# Reshaping a nanobody's loops against a DUF1877 family protein, one variant at a time

The target is a DUF1877 family protein from Actinomycetes, possibly one domain of a longer chain. The binder is a nanobody, a single antibody domain that usually reaches its target with three loops, CDR1, CDR2 and CDR3. Residues are numbered straight along each chain as shown, not by an antibody scheme.

Target sequence: MEATAQSDGVAGEDLLTRDVHMWIYASDEPGGYRIPDVPEEVSEAAGPEVARTKLWGSEAAHGLCATFLPHLAERDLRVQPDDVEAFATECAVLMVNLAVLSAASGYDEDRIRGYLRNFISAADRAREAGGGVLIW

Starting nanobody: EVQLVESGGGLVQAGGSLRLSCAASGFTLRTLVTTWYRQAPGKEREWVAAIFSDNSTLYADSVKGRFTISRDNSKNTVYLQMNSLKPEDTAVYYCNVLYPIGPTDFEVYWGQGTQVTVSS

Folding the sequences together gives this model.
């Protein structure tokens, strides 16, 4: 019996799994923000470290007009509250053309869909809370 | 008014060829991502091919080597040349375009579709 859950993410650099969070302003915290806890069943997976370049910073993502997610190739992504709707729209546009991302990156569609759902979910929570989105 | 119109579909025997057109009016396709999808009866819409703003292209494995996507900026039209057609290619073919509505915002426009029927 396979227990696998798997998707990849257990080899080398793939073990460095990234997360998406919503964040809110918190003037009493060092740095000025807080990441609220979410229920354990809420997924925050953003993929392995290598996805920064092979998926989110890929030529296909750029070609599909992504402007937020490709920053992950060079740094963590912090989406300010005023940009949350644009970020969510970017994710929805990528979701329409998921097969293009899959063909270019080598990740299967279900895996990419899962990450984008997590990003949209974080964006929805951020919008309701007046906060932003962080992917590191 | 922004419009995206597919044409060129029809009935063709297996092994034949068709060229589909996706013509834009009210906006220019030159720098936009244009993608072809198809939908057979009772099935979900399936990606076929894409052409990006820099004219690079990608194809679904099922059509690679048989279909070619291209753009003619002088006619504001994207084409899908379909060769070696098979009955499995029977579907309504749609194009879509990522159309900018702000510096970081896009809408996805779809055409109404053109029917391709490949008989055996």
């Amino acid at each position: 019996m396979e227990a696998t859950a798997q998707s990849d993410g257990v080899a080398g650099e793939d073990l460095l799994t990234r997360d998406v969070h919503m964040w809110i302003y918190a003037s009493d915290e060092p740095g000025g923000y807080r990441i609220p806890d979410v229920p354990e069943e809420v997924s925050e997976a953003a993929g392995p470290e290598v996805a920064r370049t092979k998926l989110w910073g890929s030529e296909a993502a750029h070609g599909l007009c992504a402007t937020f997610l490709p920053h992950l190739a060079e740094r963590d992504l912090r989406v300010q509250p005023d940009d949350v709707e644009a970020f969510a729209t970017e994710c929805a546009v990528l979701m329409v053309n998921l097969a293009v991302l899959s063909a270019a990156s080598g990740y299967d569609e279900d895996r990419i869909r899962g990450y984008l759902r997590n990003f949209i979910s974080a964006a929805d929570r951020a919008r309701e809370a007046g906060g932003g989105v962080l992917i590191w | 008014e922004v419009q995206l119109v597919e044409s060129g579909g029809g009935l063709v025997q297996a092994g034949g060829s068709l060229r589909l057109s996706c013509a834009a009016s009210g906006f220019t396709l030159r720098t936009l991502v244009t993608t072809w999808y198809r939908q057979a009866p009772g099935k979900e819409r399936e990606w076929v091919a894409a052409i990006f703003s820099d004219n690079s292209t990608l194809y679904a494995d099922s059509v690679k080597g048989r279909f070619t996507i291209s753009r003619d900026n002088s006619k504001n039209t994207v084409y899908l040349q379909m060769n070696s057609l098979k009955p499995e290619d029977t579907a309504v073919y749609y194009c879509n375009v990522l159309y900018p509505i702000g510096p970081t915002d896009f809408e996805v426009y779809w055409g109404q579709g053109t029917q391709v029927t490949v008989s055996s």

The starting nanobody has no reliable modelled position on the target, so no contact can be assigned to any of its residues. It is the first template. Each variant is compared with the current template and replaces it only if it is predicted to bind better. Both the structures and the outcomes are computed, and no experiment has tested them.

1. The first variant makes two replacements, F52→L in CDR2 and P103→R in CDR3. The first trades an aromatic ring for a smaller nonpolar chain; the second puts a long positive chain where a rigid proline was. Neither old residue has a dependable contact. The pair is a poorer predicted binder, and the template stays as it was. The new residues have no trustworthy contacts either, so the model offers no structural reason.

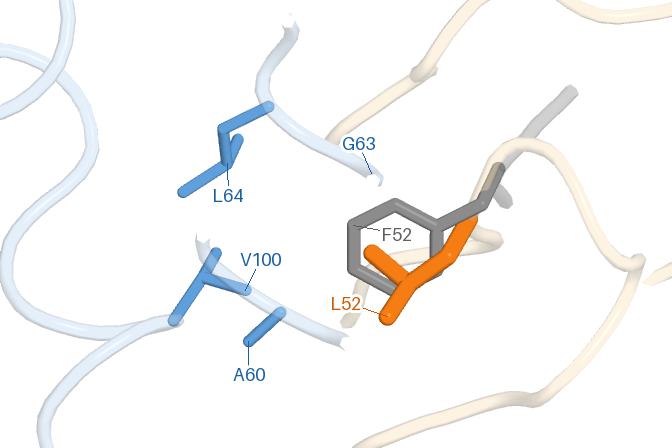
Close-up of F52→L, with the old side chain in gray, the new one in orange and target residues A60, G63, L64 and V100 in blue. The close-ups each come from a single predicted structure, whose polar contacts are dashed; some don't hold up in repeat predictions, and the text doesn't count them.

2. The next replacement is S56→L, also in CDR2, exchanging a small polar side chain for a larger nonpolar one. S56 has no assignable contact in the template. This variant too is a poorer predicted binder and is not carried forward. L56 gains no reliable contact, and the cause stays open.

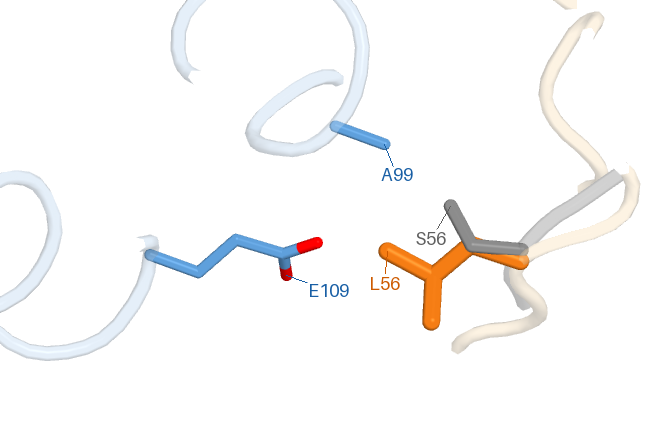
Close-up of S56→L, with the old binder laid onto the new pose and target residues A99 and E109 shown.

3. Here N96→R, at the start of CDR3, swaps a neutral amide for a long, positively charged chain. What N96 does at the interface is again unknown. The replacement is predicted to be harmful, and the template is kept. R96 has no dependable contact, so nothing shows whether its charge or its length is to blame.

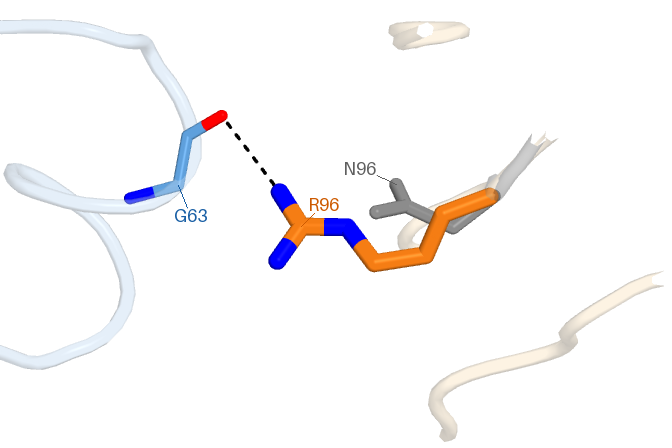
Close-up of N96→R, with the old binder laid onto the new pose and target residue G63 shown.

4. Position 52 is tried again, this time with F52→R, which turns a nonpolar aromatic residue into a charged one. F52 still has no assignable contact. The result is a poorer predicted binder, and the template does not change. R52 finds no reliable partner, and the model does not explain the loss.

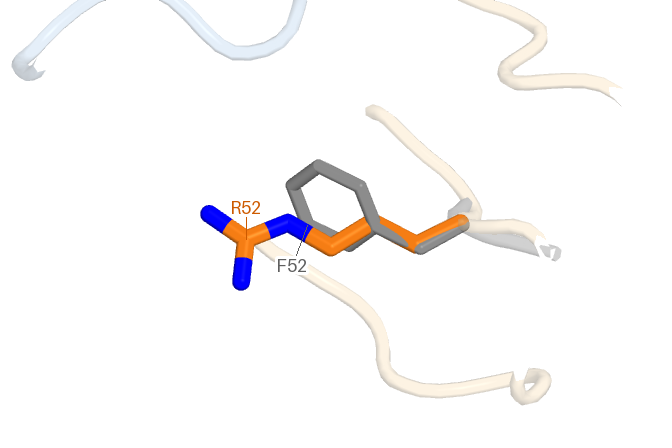
Close-up of F52→R, with the old binder laid onto the new pose and no target residue near enough to be drawn.

5. F106→L, late in CDR3, replaces an aromatic ring with a smaller nonpolar chain. F106 has no contact that can be trusted. The variant is a better predicted binder and becomes the template. L106 now rests against the target's C65 and V93. Leucine probably suits this spot because it is nonpolar, like V93, and less bulky than phenylalanine.

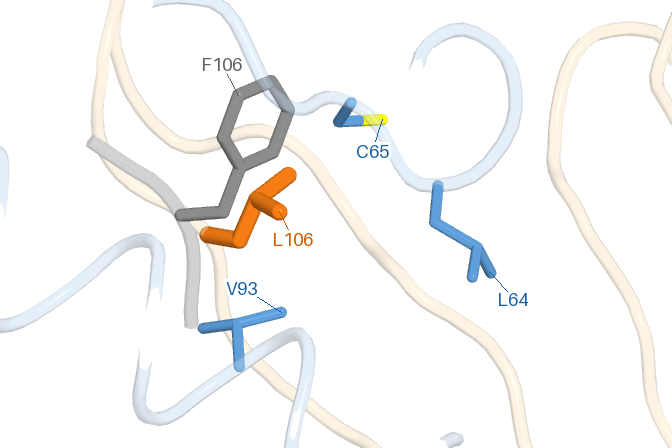
Close-up of F106→L beside target residues L64, C65 and V93.

6. P103→R returns, now without a change at position 52. In the template, P103 only grazes the target's T67. The replacement is predicted to be harmless, leaving the variant about level with the template, which is retained. R103 makes no lasting contact. A charge with no steady partner has little to add, which may be why the change is neutral.

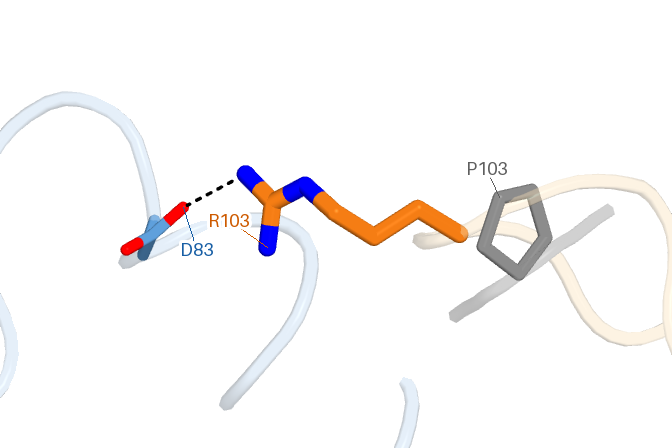
Close-up of P103→R near target residue D83.

7. Two CDR2 replacements come together: D54→N, which removes a negative charge, and L58→Y, which adds a ring with a hydroxyl group. D54 has no steady contact with the target, while L58 lightly touches V100, A103 and A104. The pair is a better predicted binder and is the new template. N54 hydrogen-bonds to the target's E59, and Y58 lies more firmly against A103 and A104. In CDR3, the unchanged P100 also settles on C65. Losing a negative charge near acidic E59 probably helps, as may the larger surface of tyrosine, but the two effects cannot be separated.

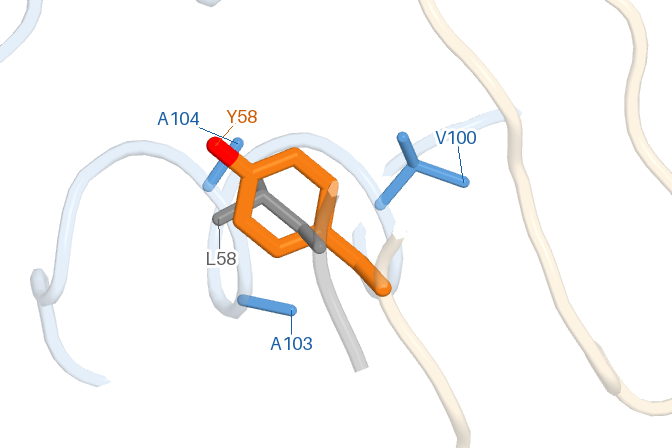
Close-up of L58→Y beside target residues V100, A103 and A104.

8. L98→N in CDR3 exchanges a nonpolar chain for a polar amide. L98 is not idle: it packs against the target's L64 and V93. Even so, the variant is a better predicted binder, and it becomes the template. N98 hydrogen-bonds to the target's N97 and to the backbone of L64, and also touches C65. Nearby, the binder's V33 now meets L64, N96 bonds to N97, and V108 covers V93. The likely gain is that an amide can pair with polar N97, which leucine cannot do.

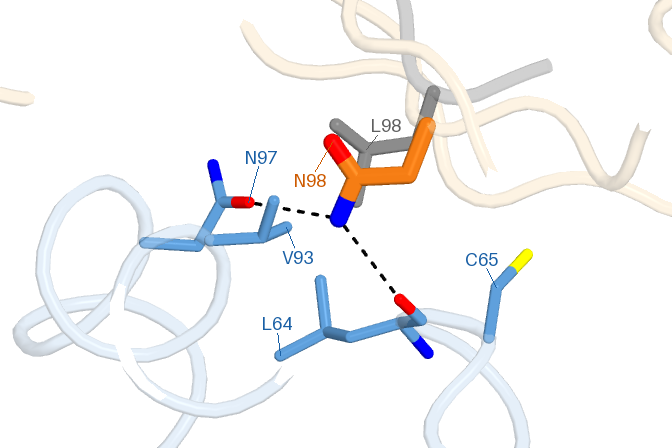
Close-up of L98→N beside target residues L64, C65, V93 and N97.

9. V33→I in CDR1 and A50→V at the edge of CDR2 each add a little nonpolar bulk. V33 packs on the target's G63 and L64, and A50 sits against V100. Together they give a far poorer predicted binder, so the template stands. Neither new residue keeps a reliable contact. Both old residues lie close to the target, so the added bulk may be too much for the space, but this pair cannot say at which position.

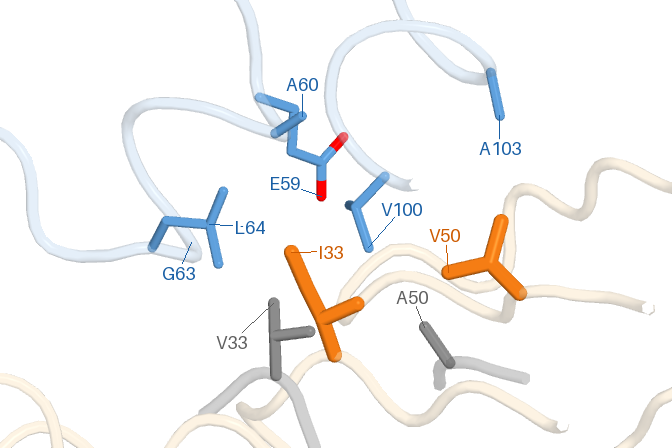
Close-up of V33→I and A50→V with target residues E59, A60, G63, L64, V100 and A103.

10. A50→V is now made alone, on the same template, where A50 touches the target's V100. The drop is again large: this is a far poorer predicted binder, and it is set aside. V50 has no dependable contact. This replacement is therefore harmful by itself in the model, probably because valine is too bulky here. V33→I remains unjudged.

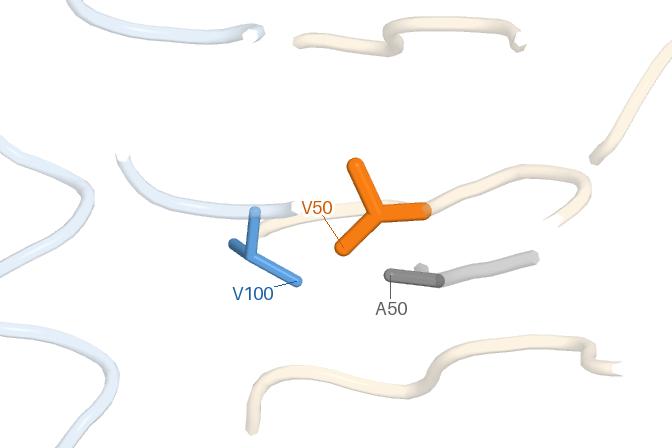
Close-up of A50→V beside target residue V100.

11. F52→L and P103→R are combined once more, on a template that now has a defined pose. F52 packs on the target's A60, V100 and A104, and P103 barely reaches T67. This time the pair is a better predicted binder and is carried forward. The binder shifts on the target. L52 covers A60, G63, L64 and V100, while R103 hydrogen-bonds to the backbone of D82 and, through its own backbone, to T89. S53 gains hydrogen bonds to G63, and N54 now bonds to the backbone of E59; Y37 loses its bonds to V96 and N97. A positive residue plausibly suits this acidic stretch of the target, but the gain belongs to the pair.

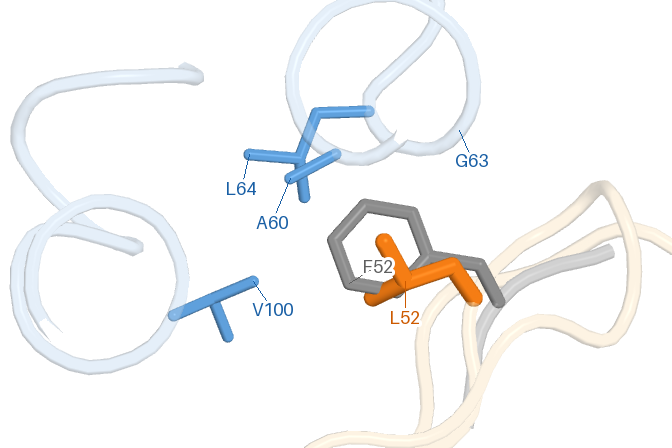
Close-up of F52→L, with the old binder laid onto the new pose and target residues A60, G63, L64 and V100 shown.

12. V33→P in CDR1 joins N54→G in CDR2, which removes a side chain altogether. V33 packs on the target's L64; N54 bonds to the backbone of E59 and rests on G63. The combination is predicted to be harmless, about equal to the template, which is kept. P33 still covers L64 and adds C65, but G54 has no steady contact, and N98 loses its bond to N97. The binder's T104 gains contact with A86. Gains and losses may roughly cancel.

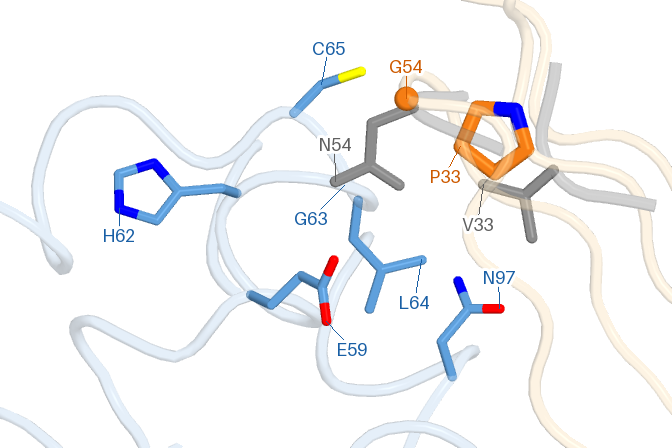
Close-up of V33→P and N54→G with target residues E59, H62, G63, L64, C65 and N97.

13. L52→P and L106→Q change two nonpolar contact residues at once. L52 packs on the target's A60, G63, L64 and V100, and L106 on V93 and V96. The variant is a far poorer predicted binder, and the template remains. P52 keeps only G63 and L64, Q106 only V96, and the pose moves. R103 forms new salt bridges with E85 and D124, yet bonds made by S53, N54 and N98 disappear. Lost nonpolar contact is a likely cause, though the blame cannot be divided.

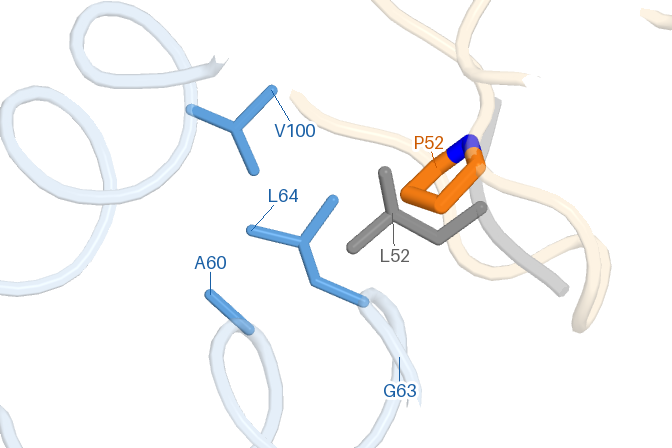
Close-up of L52→P beside target residues A60, G63, L64 and V100.

14. S56→L comes back, paired with D105→S in CDR3, which removes a negative charge. S56 packs on the target's E59, and D105 has no steady contact. The pair is a better predicted binder and becomes the template. L56 still lies on E59, S105 just brushes T89, and L106 gives up its contact with V96. Shedding a negative charge near the target's acidic D83 and E85 may help, but the contacts hardly change and do not settle the matter.

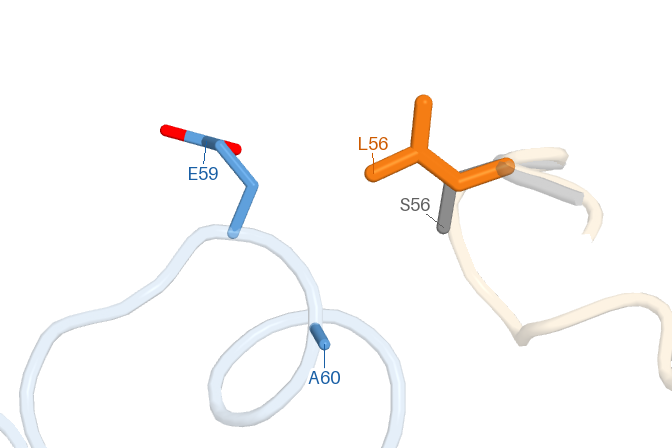
Close-up of S56→L beside target residues E59 and A60.

15. T35→Y in CDR1 adds a large ring, and L56→H in CDR2 swaps a nonpolar chain for a polar one. T35 only brushes the target's N97, while L56 packs on E59. The result is a far poorer predicted binder, and the template is unchanged. Y35 actually gains a hydrogen bond and close packing with N97, and H56 stays on E59, but N98 loses its bond to N97. Tyrosine's bulk may disturb that neighborhood; the contacts alone do not account for so large a drop.

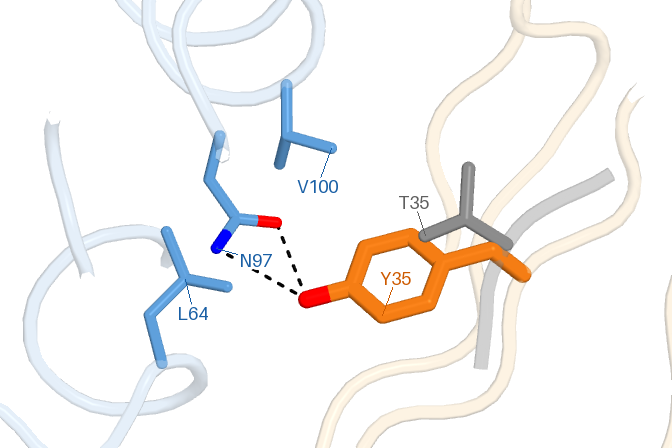
Close-up of T35→Y beside target residues L64, N97 and V100.

The best design is the template set by variant 14, a far better predicted binder than the starting nanobody, now with a confident modelled pose.

Final nanobody: EVQLVESGGGLVQAGGSLRLSCAASGFTLRTLVTTWYRQAPGKEREWVAAILSNNLTYYADSVKGRFTISRDNSKNTVYLQMNSLKPEDTAVYYCNVNYPIGRTSLEVYWGQGTQVTVSS

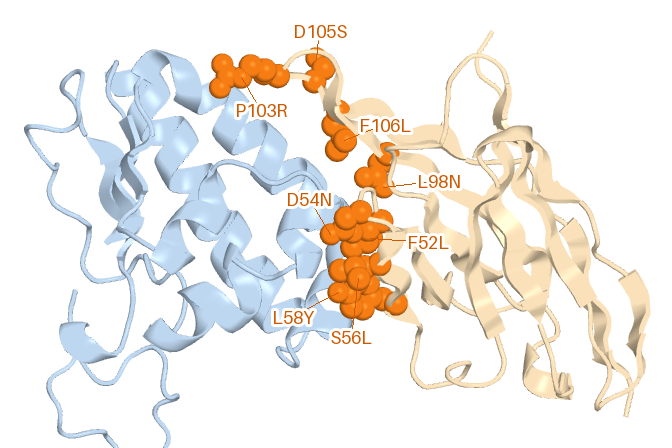
The whole final complex, with the target in pale blue, the binder in pale orange and the side chains that differ from the start as orange spheres.

What the predictions favor is a mostly nonpolar contact with polar and charged contacts around it. In CDR2, position 52 calls for a medium-sized nonpolar chain: L52 covers the target's A60, G63, L64 and V100. Its benefit appeared only alongside R103 and only once the pose was defined; arginine did poorly there on the starting design, and proline did so in a pair. Y58 spreads over A60, V100, A103 and A104, with the framework's W47 beside it. Position 50 should stay small, since valine alone was strongly harmful. N54 bonds to the backbone of E59, but its loss was tolerated when V33→P came with it. L56 rests on E59, although its benefit was seen only together with S105.

In CDR3, a leucine at 106 is favored against V93, and an asparagine at 98 to pair with N97; both helped when changed alone. R103 forms a salt bridge with the target's D83, so a positive charge fits there, though it was neutral before the pose shifted. The things to avoid are extra bulk at position 50 and, more tentatively, a large ring at 35, polar residues in place of the leucines at 56 and 106, and negative charge facing the target's acidic residues.